Engineer: The target is a DUF7718 domain-containing protein: MSATEYVVPLGENARKRHYHESEKGKITAFVVQLEVFVNDQWREVIRYDSAHGFAHMDRYYLDGRKVKKDLNLDLSEALTLADEDIKENWKAYQRVFLEGR

The starting antibody Fv, with its heavy chain (HC) and light chain (LC) each numbered sequentially, is: VH: QVQLVQSGAEVKKPGASVKVSCKASGYTFTDFKIHWVRQAPGQGLEWMGRIPLSSGTTKYAPRLQDRVTMTRDTSTSTVYMELSSLRSEDTAVYYCARSGDEGLDYWGQGTTVTVSS VL: DVVMTQSPLSLPVTLGQPASISCKSSQSLNLGFDKNLLNWFQQRPGQSPRRLIYEASNRDSGVPDRFSGSGSGTDFTLKISRVEAEDVGVYYCMQSFRLPFTFGQGTRLEIK

Predicted structure:
């Protein structure tokens, strides 16, 4: 079992957190997450993870509401999608989160 | 309301196969996954595998993957589990259970499979 | 595979008294930000398992508030604040961190 974890700054008050485990070349667990700094703490905005053995996405809002979506992808595909989605779209996610919608 | 209704008890000889059904109702079938868990008499619980109902792409417990097959029929909202090359140690109650975002939230009533010579 | 170890395996309890069940995992179940993928199930005699707790501490709908879960990482606890006659059964922890899902051996709760 091999594990990788790192944080990538994306811009002012925004970062991507990346975690995955692999075994024999296959992804066995992952978290990829956009975090924004607000009210003196880092808050989750969008999280892709492998909890319960399948890939899904959780979207969080400043009012505490959370929305979940099953990705219907294998873990390797989901990890790649998660990394790319956050890389490409983090500004929009941050804006919506901070606007409280 | 969510219901998972399983097929009736089975008695099999060693070497045979058994196919247990699990019919789902009360929710959107393709939004969830079905897992199979078995319990030998007087024993604990053993996870056997799961099938996502949208894709049909299975994952099986390594101990069983050579002998277990899970399929679904979306038109009847039914999942099937087939276990081949039965042995006496396969005698157990077999449960189907639904999982969405938070794990195994609803369970079928169980199907007793007895393997004896 | 993640090994789940419960203690005690047998738990005789006087009605109205508290009960506590320990579950330990061979590896951390924390998938970041204190999201601990540990579940508790109750199996009453002759019945299917019923989920009580998910993500270590979240009580399922319809589960009495005398049941509570706590813990993180590798150490988890299910507590019943005041045991009732209907609580008789076997309690299982299960990790849902990675496949295959694995269960503890079970803790048999009995009224003495």
């Amino acid at each position: 079992m091999s594990a990788t974890e790192y944080v990538v700054p994306l811009g002012e008050n925004a970062r991507k957190r990346h975690y995955h485990e692999s075994e024999k070349g296959k992804i066995t667990a992952f978290v990829v997450q956009l975090e924004v700094f607000v009210n003196d703490q880092w808050r989750e905005v969008i999280r892709y993870d492998s909890a319960h053995g399948f890939a899904h996405m959780d979207r969080y809002y400043l009012d505490g509401r959370k929305v979940k979506k099953d990705l219907n992808l294998d873990l390797s595909e989901a990890l790649t999608l998660a990394d790319e989605d956050i890389k490409e779209n983090w500004k929009a996610y941050q804006r919506v989160f901070l606007e409280g919608r | 309301q969510v219901q998972l209704v399983q097929s009736g008890a089975e008695v099999k000889k060693p070497g045979a196969s058994v196919k247990v059904s699990c019919k789902a109702s009360g929710y959107t079938f393709t939004d969830f996954k079905i897992h199979w868990v078995r319990q030998a008499p007087g024993q604990g619980l053993e996870w056997m595998g799961r099938i996502p109902l949208s894709s049909g792409t299975t994952k099986y417990a390594p101990r069983l993957q050579d002998r277990v097959t899970m399929t679904r029929d979306t038109s009847t909202s039914t999942v099937y589990m087939e276990l081949s090359s039965l042995r006496s140690e396969d005698t157990a109650v077999y449960y189907c259970a639904r999982s969405g975002d938070e794990g195994l939230d609803y369970w079928g009533q169980g199907t007793t499979v007895t393997v004896s010579s | 595979d993640v090994v789940m170890t419960q203690s005690p395996l047998s738990l005789p309890v006087t009605l109205g008294q508290p009960a506590s069940i320990s579950c330990k995992s061979s590896q951390s179940l924390n998938l970041g930000f204190d999201k601990n993928l540990l579940n508790w199930f109750q199996q009453r005699p002759g019945q299917s398992p019923r989920r009580l707790i998910y993500e270590a501490s979240n009580r399922d709908s319809g589960v009495p508030d005398r049941f509570s879960g706590s813990g993180s990482g590798t150490d988890f606890t299910l507590k019943i604040s005041r045991v009732e006659a209907e609580d008789v059964g076997v309690y299982y922890c299960m990790q849902s961190f990675r496949l295959p899902f694995t269960f503890g051996q079970g803790t048999r709760l009995e009224i003495k």

Analyst: Every structure and binding effect here is a computed prediction, and none is a measurement.

Engineer: I'm worried LC L31Y/E55D might wreck binding. Should I be?

Analyst: Yes, binding is predicted to worsen. Neither the start nor this candidate, altered in CDR-L1 and CDR-L2, has a reliable pose, so contacts can't explain the drop. The start remains the running best.

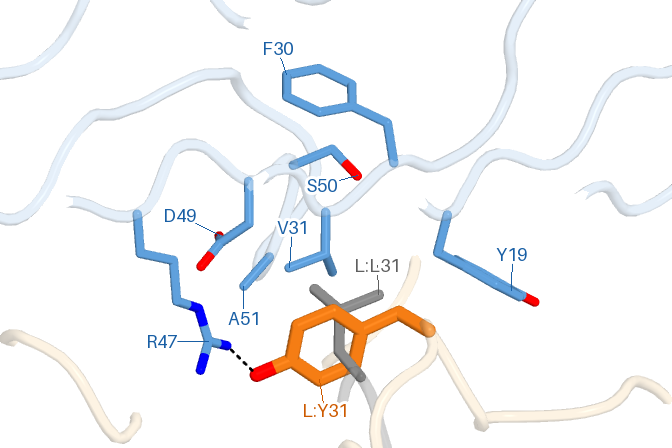
LC L31Y is shown near target Val31, Asp49 and Ala51, with the old side chain gray, the new one orange and target residues blue. In every panel, a dashed line is a polar contact in that particular model; the text follows the consensus of the predictions, so the two can differ.

Engineer: Is the effect of HC D31R on affinity positive, negative, or null?

Analyst: Positive, in the prediction, so it enters the running best. This reverses a charge in CDR-H1, but the arginine makes no lasting contact with the target. Longer-range electrostatics might contribute, though the contacts give no explanation.

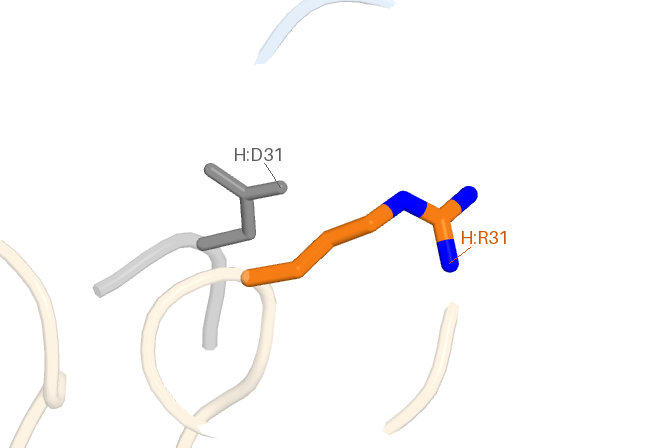
HC D31R is shown with no target residue close enough to draw.

Engineer: Is the LC K35Q variant a stronger binder?

Analyst: No, it's predicted to be weaker. The CDR-L1 lysine sits near the like charge of target Arg47, and glutamine replaces that with a hydrogen bond. But the pose shifts. Although HC Asp101 gains salt bridges to target Lys66 and Lys68, HC Glu102 loses its bridge to the latter, and HC Arg50 and LC Leu31 lose hydrogen bonds. The rearrangement may cost more than the local repair earns.

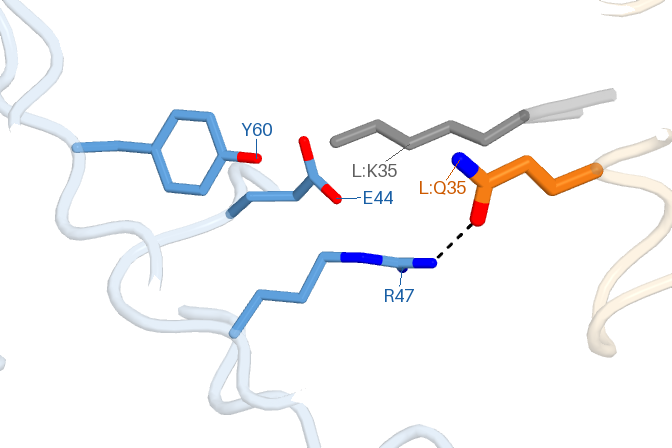
LC K35Q is shown with target Glu44, Arg47 and Tyr60.

Engineer: What's the binding verdict on HC L53P with LC D34G?

Analyst: Unfavorable: weaker predicted binding. Neither position, in CDR-H2 and CDR-L1 respectively, holds the target before or after. Elsewhere LC Phe33 gains packing, but hydrogen bonds to target Gly53 and Arg47 and a salt bridge to target Lys68 disappear. Proline restricts a backbone and glycine loosens it, so either could be disturbing a loop.

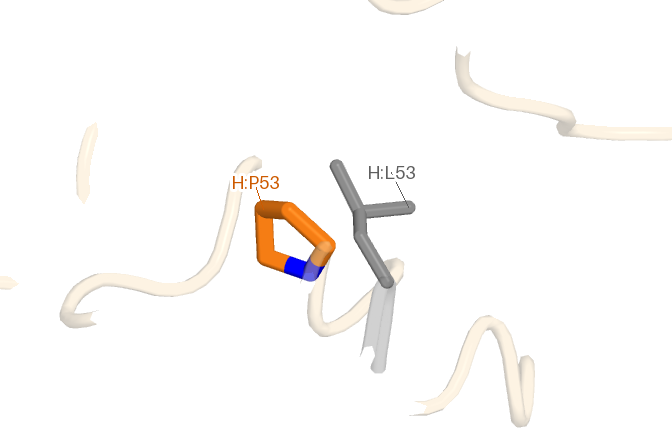
HC L53P is shown with no target residue in drawing range.

Engineer: Should I worry that HC P52K with LC F97K will hurt binding?

Analyst: No, the pair is expected to enhance it, and both carry forward. In CDR-H2, a proline with no stable contact becomes a lysine that forms a salt bridge with target Asp70 and a hydrogen bond with target Asn72. In CDR-L3, a phenylalanine lying against target Glu21 and Ala29 becomes a lysine paired with that glutamate. Among other shifts, HC Glu102 switches from target Lys68 to Lys66. Both new charges meet acidic partners, which plausibly helps, but neither can take the credit alone.

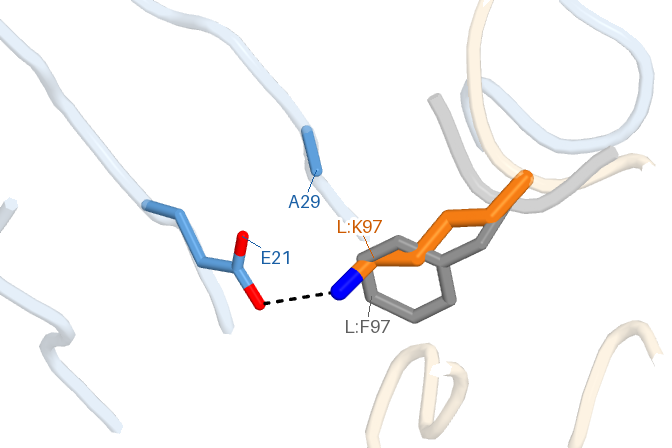
LC F97K is shown with target Glu21 and Ala29.

Engineer: Is the effect of LC F33L/R98N positive, negative, or null?

Analyst: Strongly negative, as modelled. LC Phe33 in CDR-L1 lies across target Glu5, Arg17, His18, Tyr19, Val31 and Gln33. LC Arg98 in CDR-L3 forms salt bridges with target Glu21 and Glu23 and a hydrogen bond with target Thr28. The candidate binds in a different pose, with leucine against target Lys69 and asparagine grazing target Ala92. Losing the ring, the charge or both may remove an anchor.

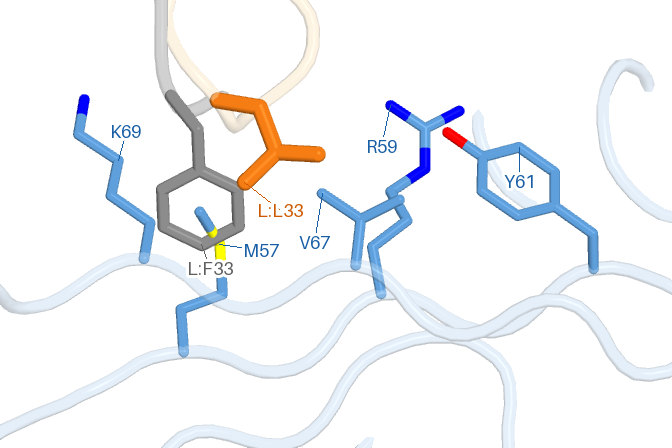
LC F33L is shown near target Met57, Tyr61 and Lys69, with the old binder laid onto the new pose.

Engineer: Does LC R98T make a stronger binder?

Analyst: No, a weaker one is predicted. Threonine is short and neutral, and it only brushes target Gly53 where arginine holds target Glu21, Glu23 and Thr28. The backbone hydrogen bond from LC Leu31 to target Arg47 also goes. This suggests that the acidic patch needs a long, positive partner.

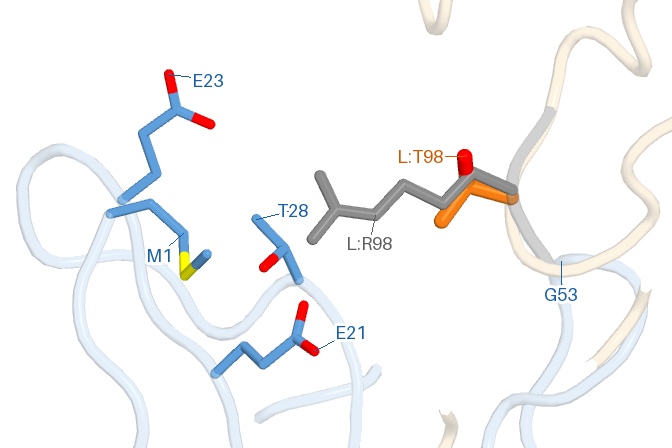
LC R98T is shown with target Glu21, Glu23, Thr28 and Gly53.

Engineer: What's the verdict on LC L99N?

Analyst: Unfavorable: computed binding weakens. This CDR-L3 leucine rests on target Gly53, whereas asparagine only skims target His52 and Gly53. HC Lys52 also loses its hydrogen bond to target Asn72. Glycine leaves its backbone exposed, and a nonpolar side chain probably covers it better than a small amide.

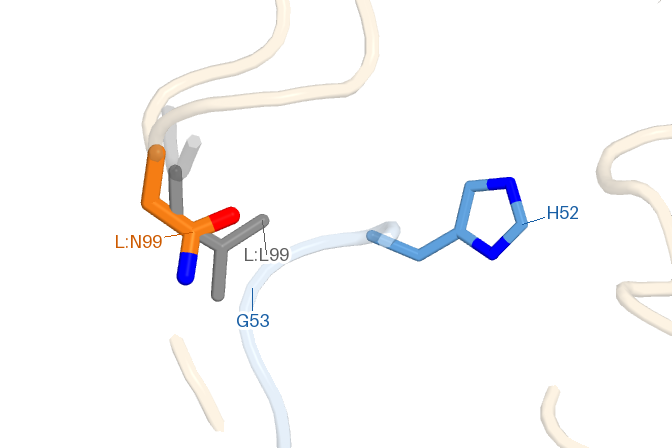
LC L99N is shown with target His52 and Gly53.

Engineer: I'm worried LC S96D might damage binding. Should I be?

Analyst: No, it's predicted to improve binding, and it joins the running best. The CDR-L3 serine already makes a backbone-to-backbone hydrogen bond with target His52. Aspartate keeps that and adds packing and a further hydrogen bond to the histidine, while HC Arg50 regains its bond to the backbone of target Gly53. A carboxylate is a good acceptor for a histidine NH, which may tighten the hold on this loop.

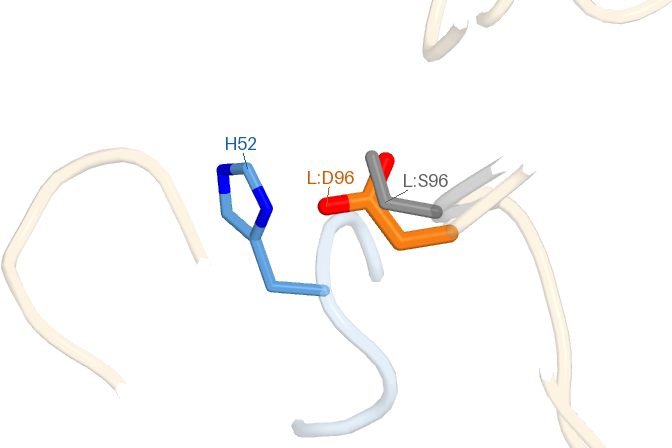
LC S96D is shown with target His52.

Engineer: Is LC L31F positive, negative, or null for affinity?

Analyst: Negative, by a large predicted margin. The CDR-L1 leucine fits against target Val31, Asp49 and Ala51, and its backbone bonds to target Arg47. Phenylalanine also reaches target Ala29 and Ser50, but lacks that bond. HC Arg50 releases target Gly53, LC Lys35 stops packing against target Arg47, and HC Asp101 replaces HC Glu102 at target Lys66. The ring may be too bulky to let its neighbors settle.

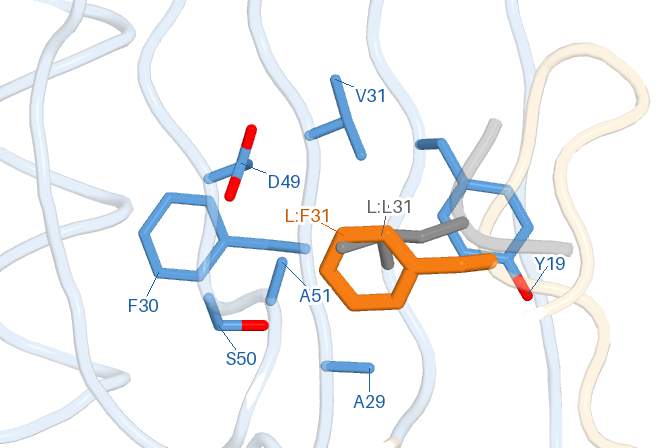
LC L31F is shown with target Ala29, Val31, Asp49, Ser50 and Ala51.

Engineer: Is the LC R98H variant a stronger binder?

Analyst: No, it's predicted to be far weaker. The arginine's links to target Glu21, Glu23 and Thr28 vanish, and the pose changes, leaving histidine in faint contact with target Arg95. Histidine is shorter and mostly uncharged at neutral pH, so it probably shares threonine's shortcomings.

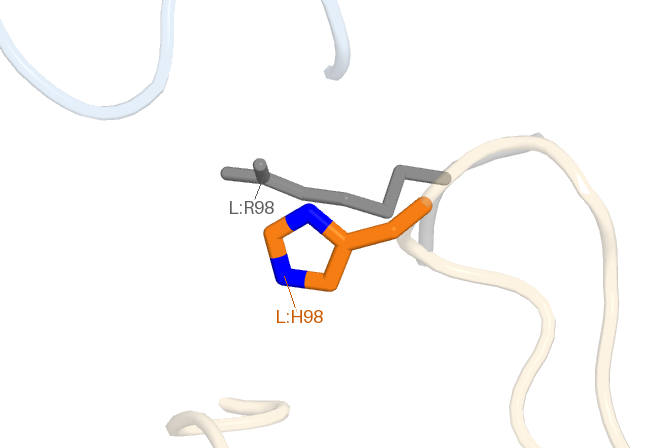
LC R98H is shown with the old binder laid onto the new pose and no target residue near enough to draw.

Engineer: What's the binding verdict on LC R98Y?

Analyst: Unfavorable: weaker modelled binding. Tyrosine gives up the arginine's salt bridges and hydrogen bond and merely grazes target Asn89 and Arg95. HC Arg50 loses its bond to target Gly53 too. Size and a hydroxyl apparently don't replace a positive charge, so arginine stays.

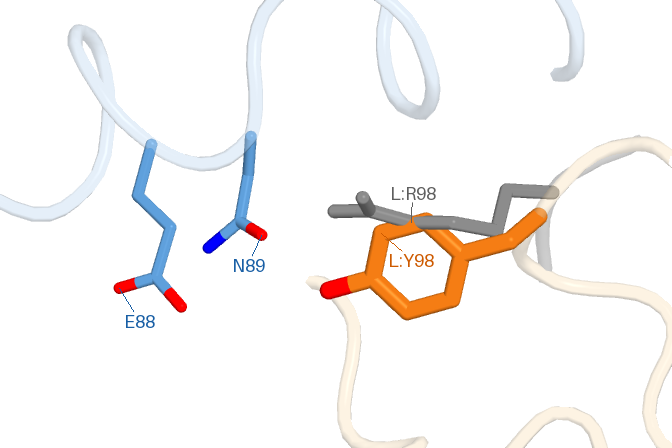
LC R98Y is shown near target Glu88 and Asn89, with the old binder laid onto the new pose.

Engineer: Should I be concerned about LC L31Y on its own?

Analyst: Yes, binding is predicted to worsen sharply. Leucine sits against target Val31, Asp49 and Ala51, but the tyrosine candidate can't be placed reliably, so there are no new contacts to compare. Together with the phenylalanine result, this suggests the site has little room for an aromatic ring.

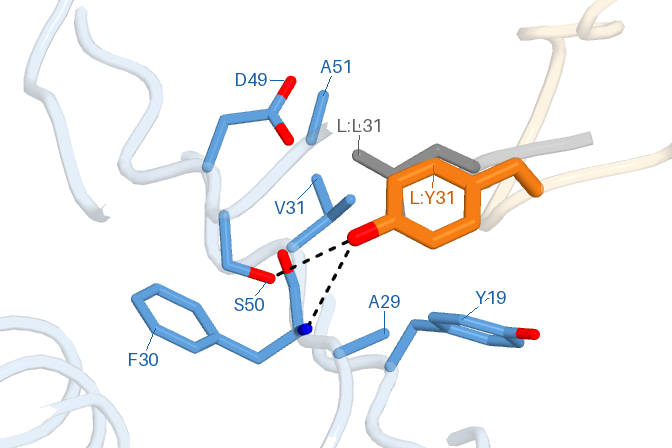
LC L31Y is shown with target Tyr19, Val31, Asp49 and Ala51.

Engineer: Is the effect of LC F101L positive, negative, or null?

Analyst: Negative, by the prediction. This CDR-L3 phenylalanine presses against target His52 and Gly53. Leucine keeps no consistent contact, and the bond from HC Arg50 to target Gly53 is lost. Being hydrophobic seems insufficient here without the ring's reach and flat face.

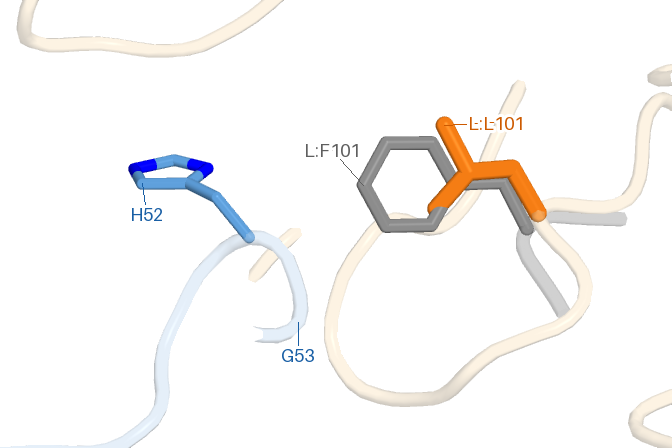
LC F101L is shown with target His52 and Gly53.

Engineer: Does HC K33R give a stronger binder?

Analyst: Yes, stronger as computed, and it becomes the running best. Both residues at this CDR-H1 position lie against target Phe54 and form a salt bridge with target Asp70. The new contacts are elsewhere: LC Glu55 hydrogen-bonds to target His52, and LC Asp34 pairs with target Arg47, although it also nears the like charge of target Glu44. Arginine's flat guanidinium may seat the antibody in a way that helps the light chain engage.

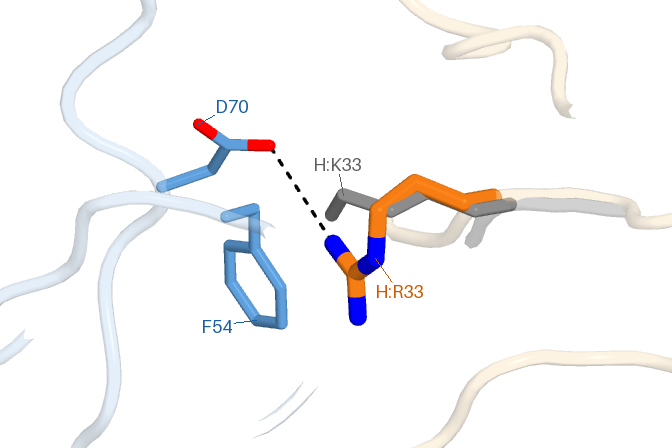
HC K33R is shown with target Phe54 and Asp70.

Engineer: What's the verdict on HC G103A?

Analyst: Unfavorable: binding is expected to weaken. Either residue at this CDR-H3 position makes only glancing contact with target His52. However, the backbone hydrogen bond of HC Asp101 moves from target Lys68 to His52, HC Glu102 loses its bridge to target Lys66, and LC Asp96 loses its backbone bond to target Gly53. Glycine may permit a loop shape that alanine disfavors.

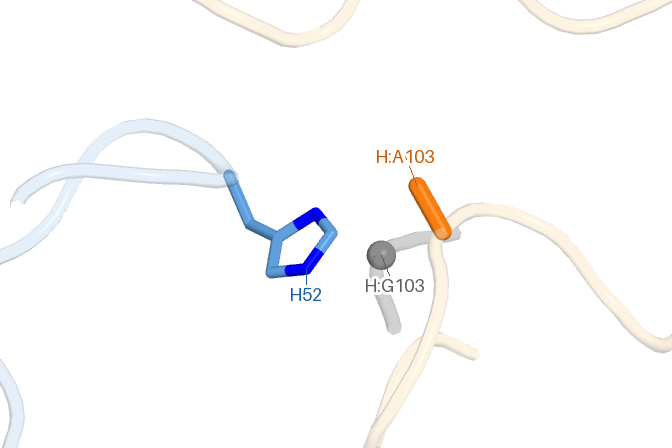
HC G103A is shown with target His52.

Engineer: I'm worried HC R31D might undermine binding. Should I be?

Analyst: Yes, restoring the original aspartate lowers predicted binding. Neither residue holds the target directly, and HC Lys52 loses its packing against target Asp70. Arginine is thus preferred in two backgrounds, perhaps through a longer-range charge effect, but direct contacts don't explain it.

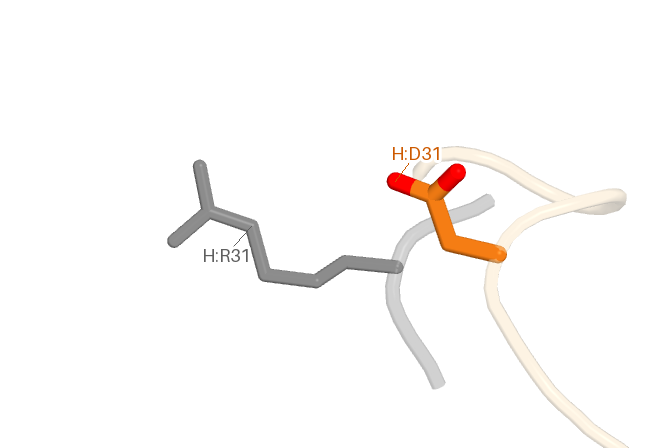
HC R31D is shown with no target residue close enough to include.

Engineer: Is LC F33Y positive, negative, or null for affinity?

Analyst: Null: predicted binding is about the same, so phenylalanine stays. Tyrosine keeps the packing against target Arg17, Val31 and Gln33 and adds a hydrogen bond to that glutamine. It gives up target Glu5, His18 and Tyr19, and HC Lys52 loses its packing against target Asp70. The gain and losses may roughly cancel.

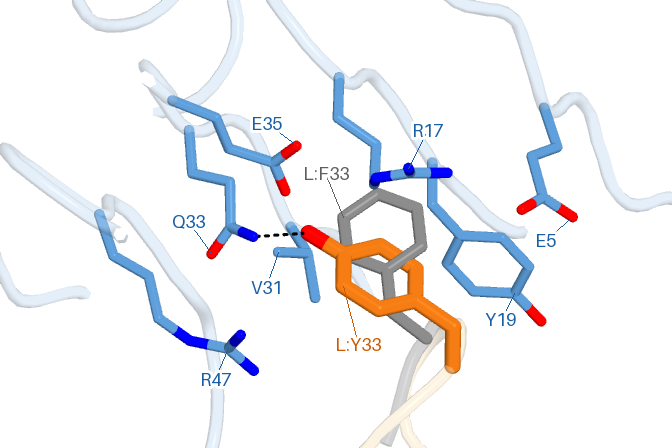
LC F33Y is shown with target Glu5, Arg17, Tyr19, Val31 and Gln33.

Engineer: Which design is best overall?

Analyst: The one carrying HC D31R/K33R/P52K and LC S96D/F97K. It's predicted to bind far better than the start, and its interface is modelled with confidence. Its sequence is: VH: QVQLVQSGAEVKKPGASVKVSCKASGYTFTRFRIHWVRQAPGQGLEWMGRIKLSSGTTKYAPRLQDRVTMTRDTSTSTVYMELSSLRSEDTAVYYCARSGDEGLDYWGQGTTVTVSS VL: DVVMTQSPLSLPVTLGQPASISCKSSQSLNLGFDKNLLNWFQQRPGQSPRRLIYEASNRDSGVPDRFSGSGSGTDFTLKISRVEAEDVGVYYCMQDKRLPFTFGQGTRLEIK

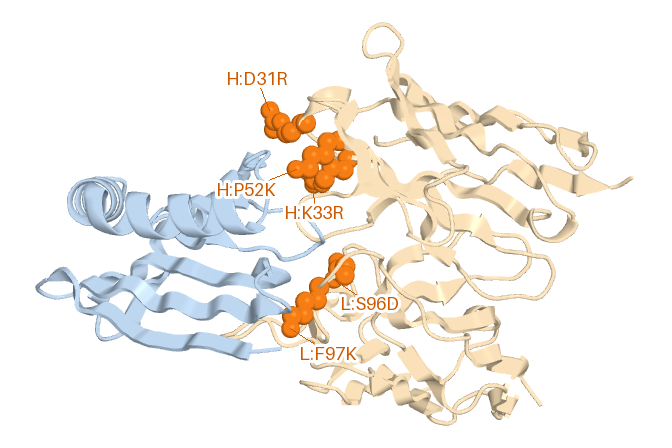
The final complex is shown with the target pale blue, the binder pale orange and side chains that differ from the start as orange spheres.

Engineer: What does this target want from a binder?

Analyst: The predictions favor long, positive side chains at two acidic sites: LC Lys97 and Arg98 at the target's Glu21 and Glu23 patch, and HC Arg33 and Lys52 at target Asp70. Arginine is also favored at HC position 31, without a direct partner. The target's own positive residues meet acids, with HC Glu102 at target Lys66 and LC Asp34 at target Arg47.

The target's His52 and Gly53 loop takes hydrogen bonds from LC Asp96, LC Glu55 and HC Arg50, with nonpolar cover from LC Leu99 and Phe101. Around target Val31, the predictions favor leucine at LC position 31 and an aromatic ring, phenylalanine or tyrosine, at LC position 33.

They argue against rings at LC position 31, neutral replacements for LC Arg98, smaller side chains at LC positions 99 and 101, and alanine in place of HC Gly103. Even relieving an apparent repulsion, as LC K35Q does, can weaken predicted binding when the rest of the interface moves.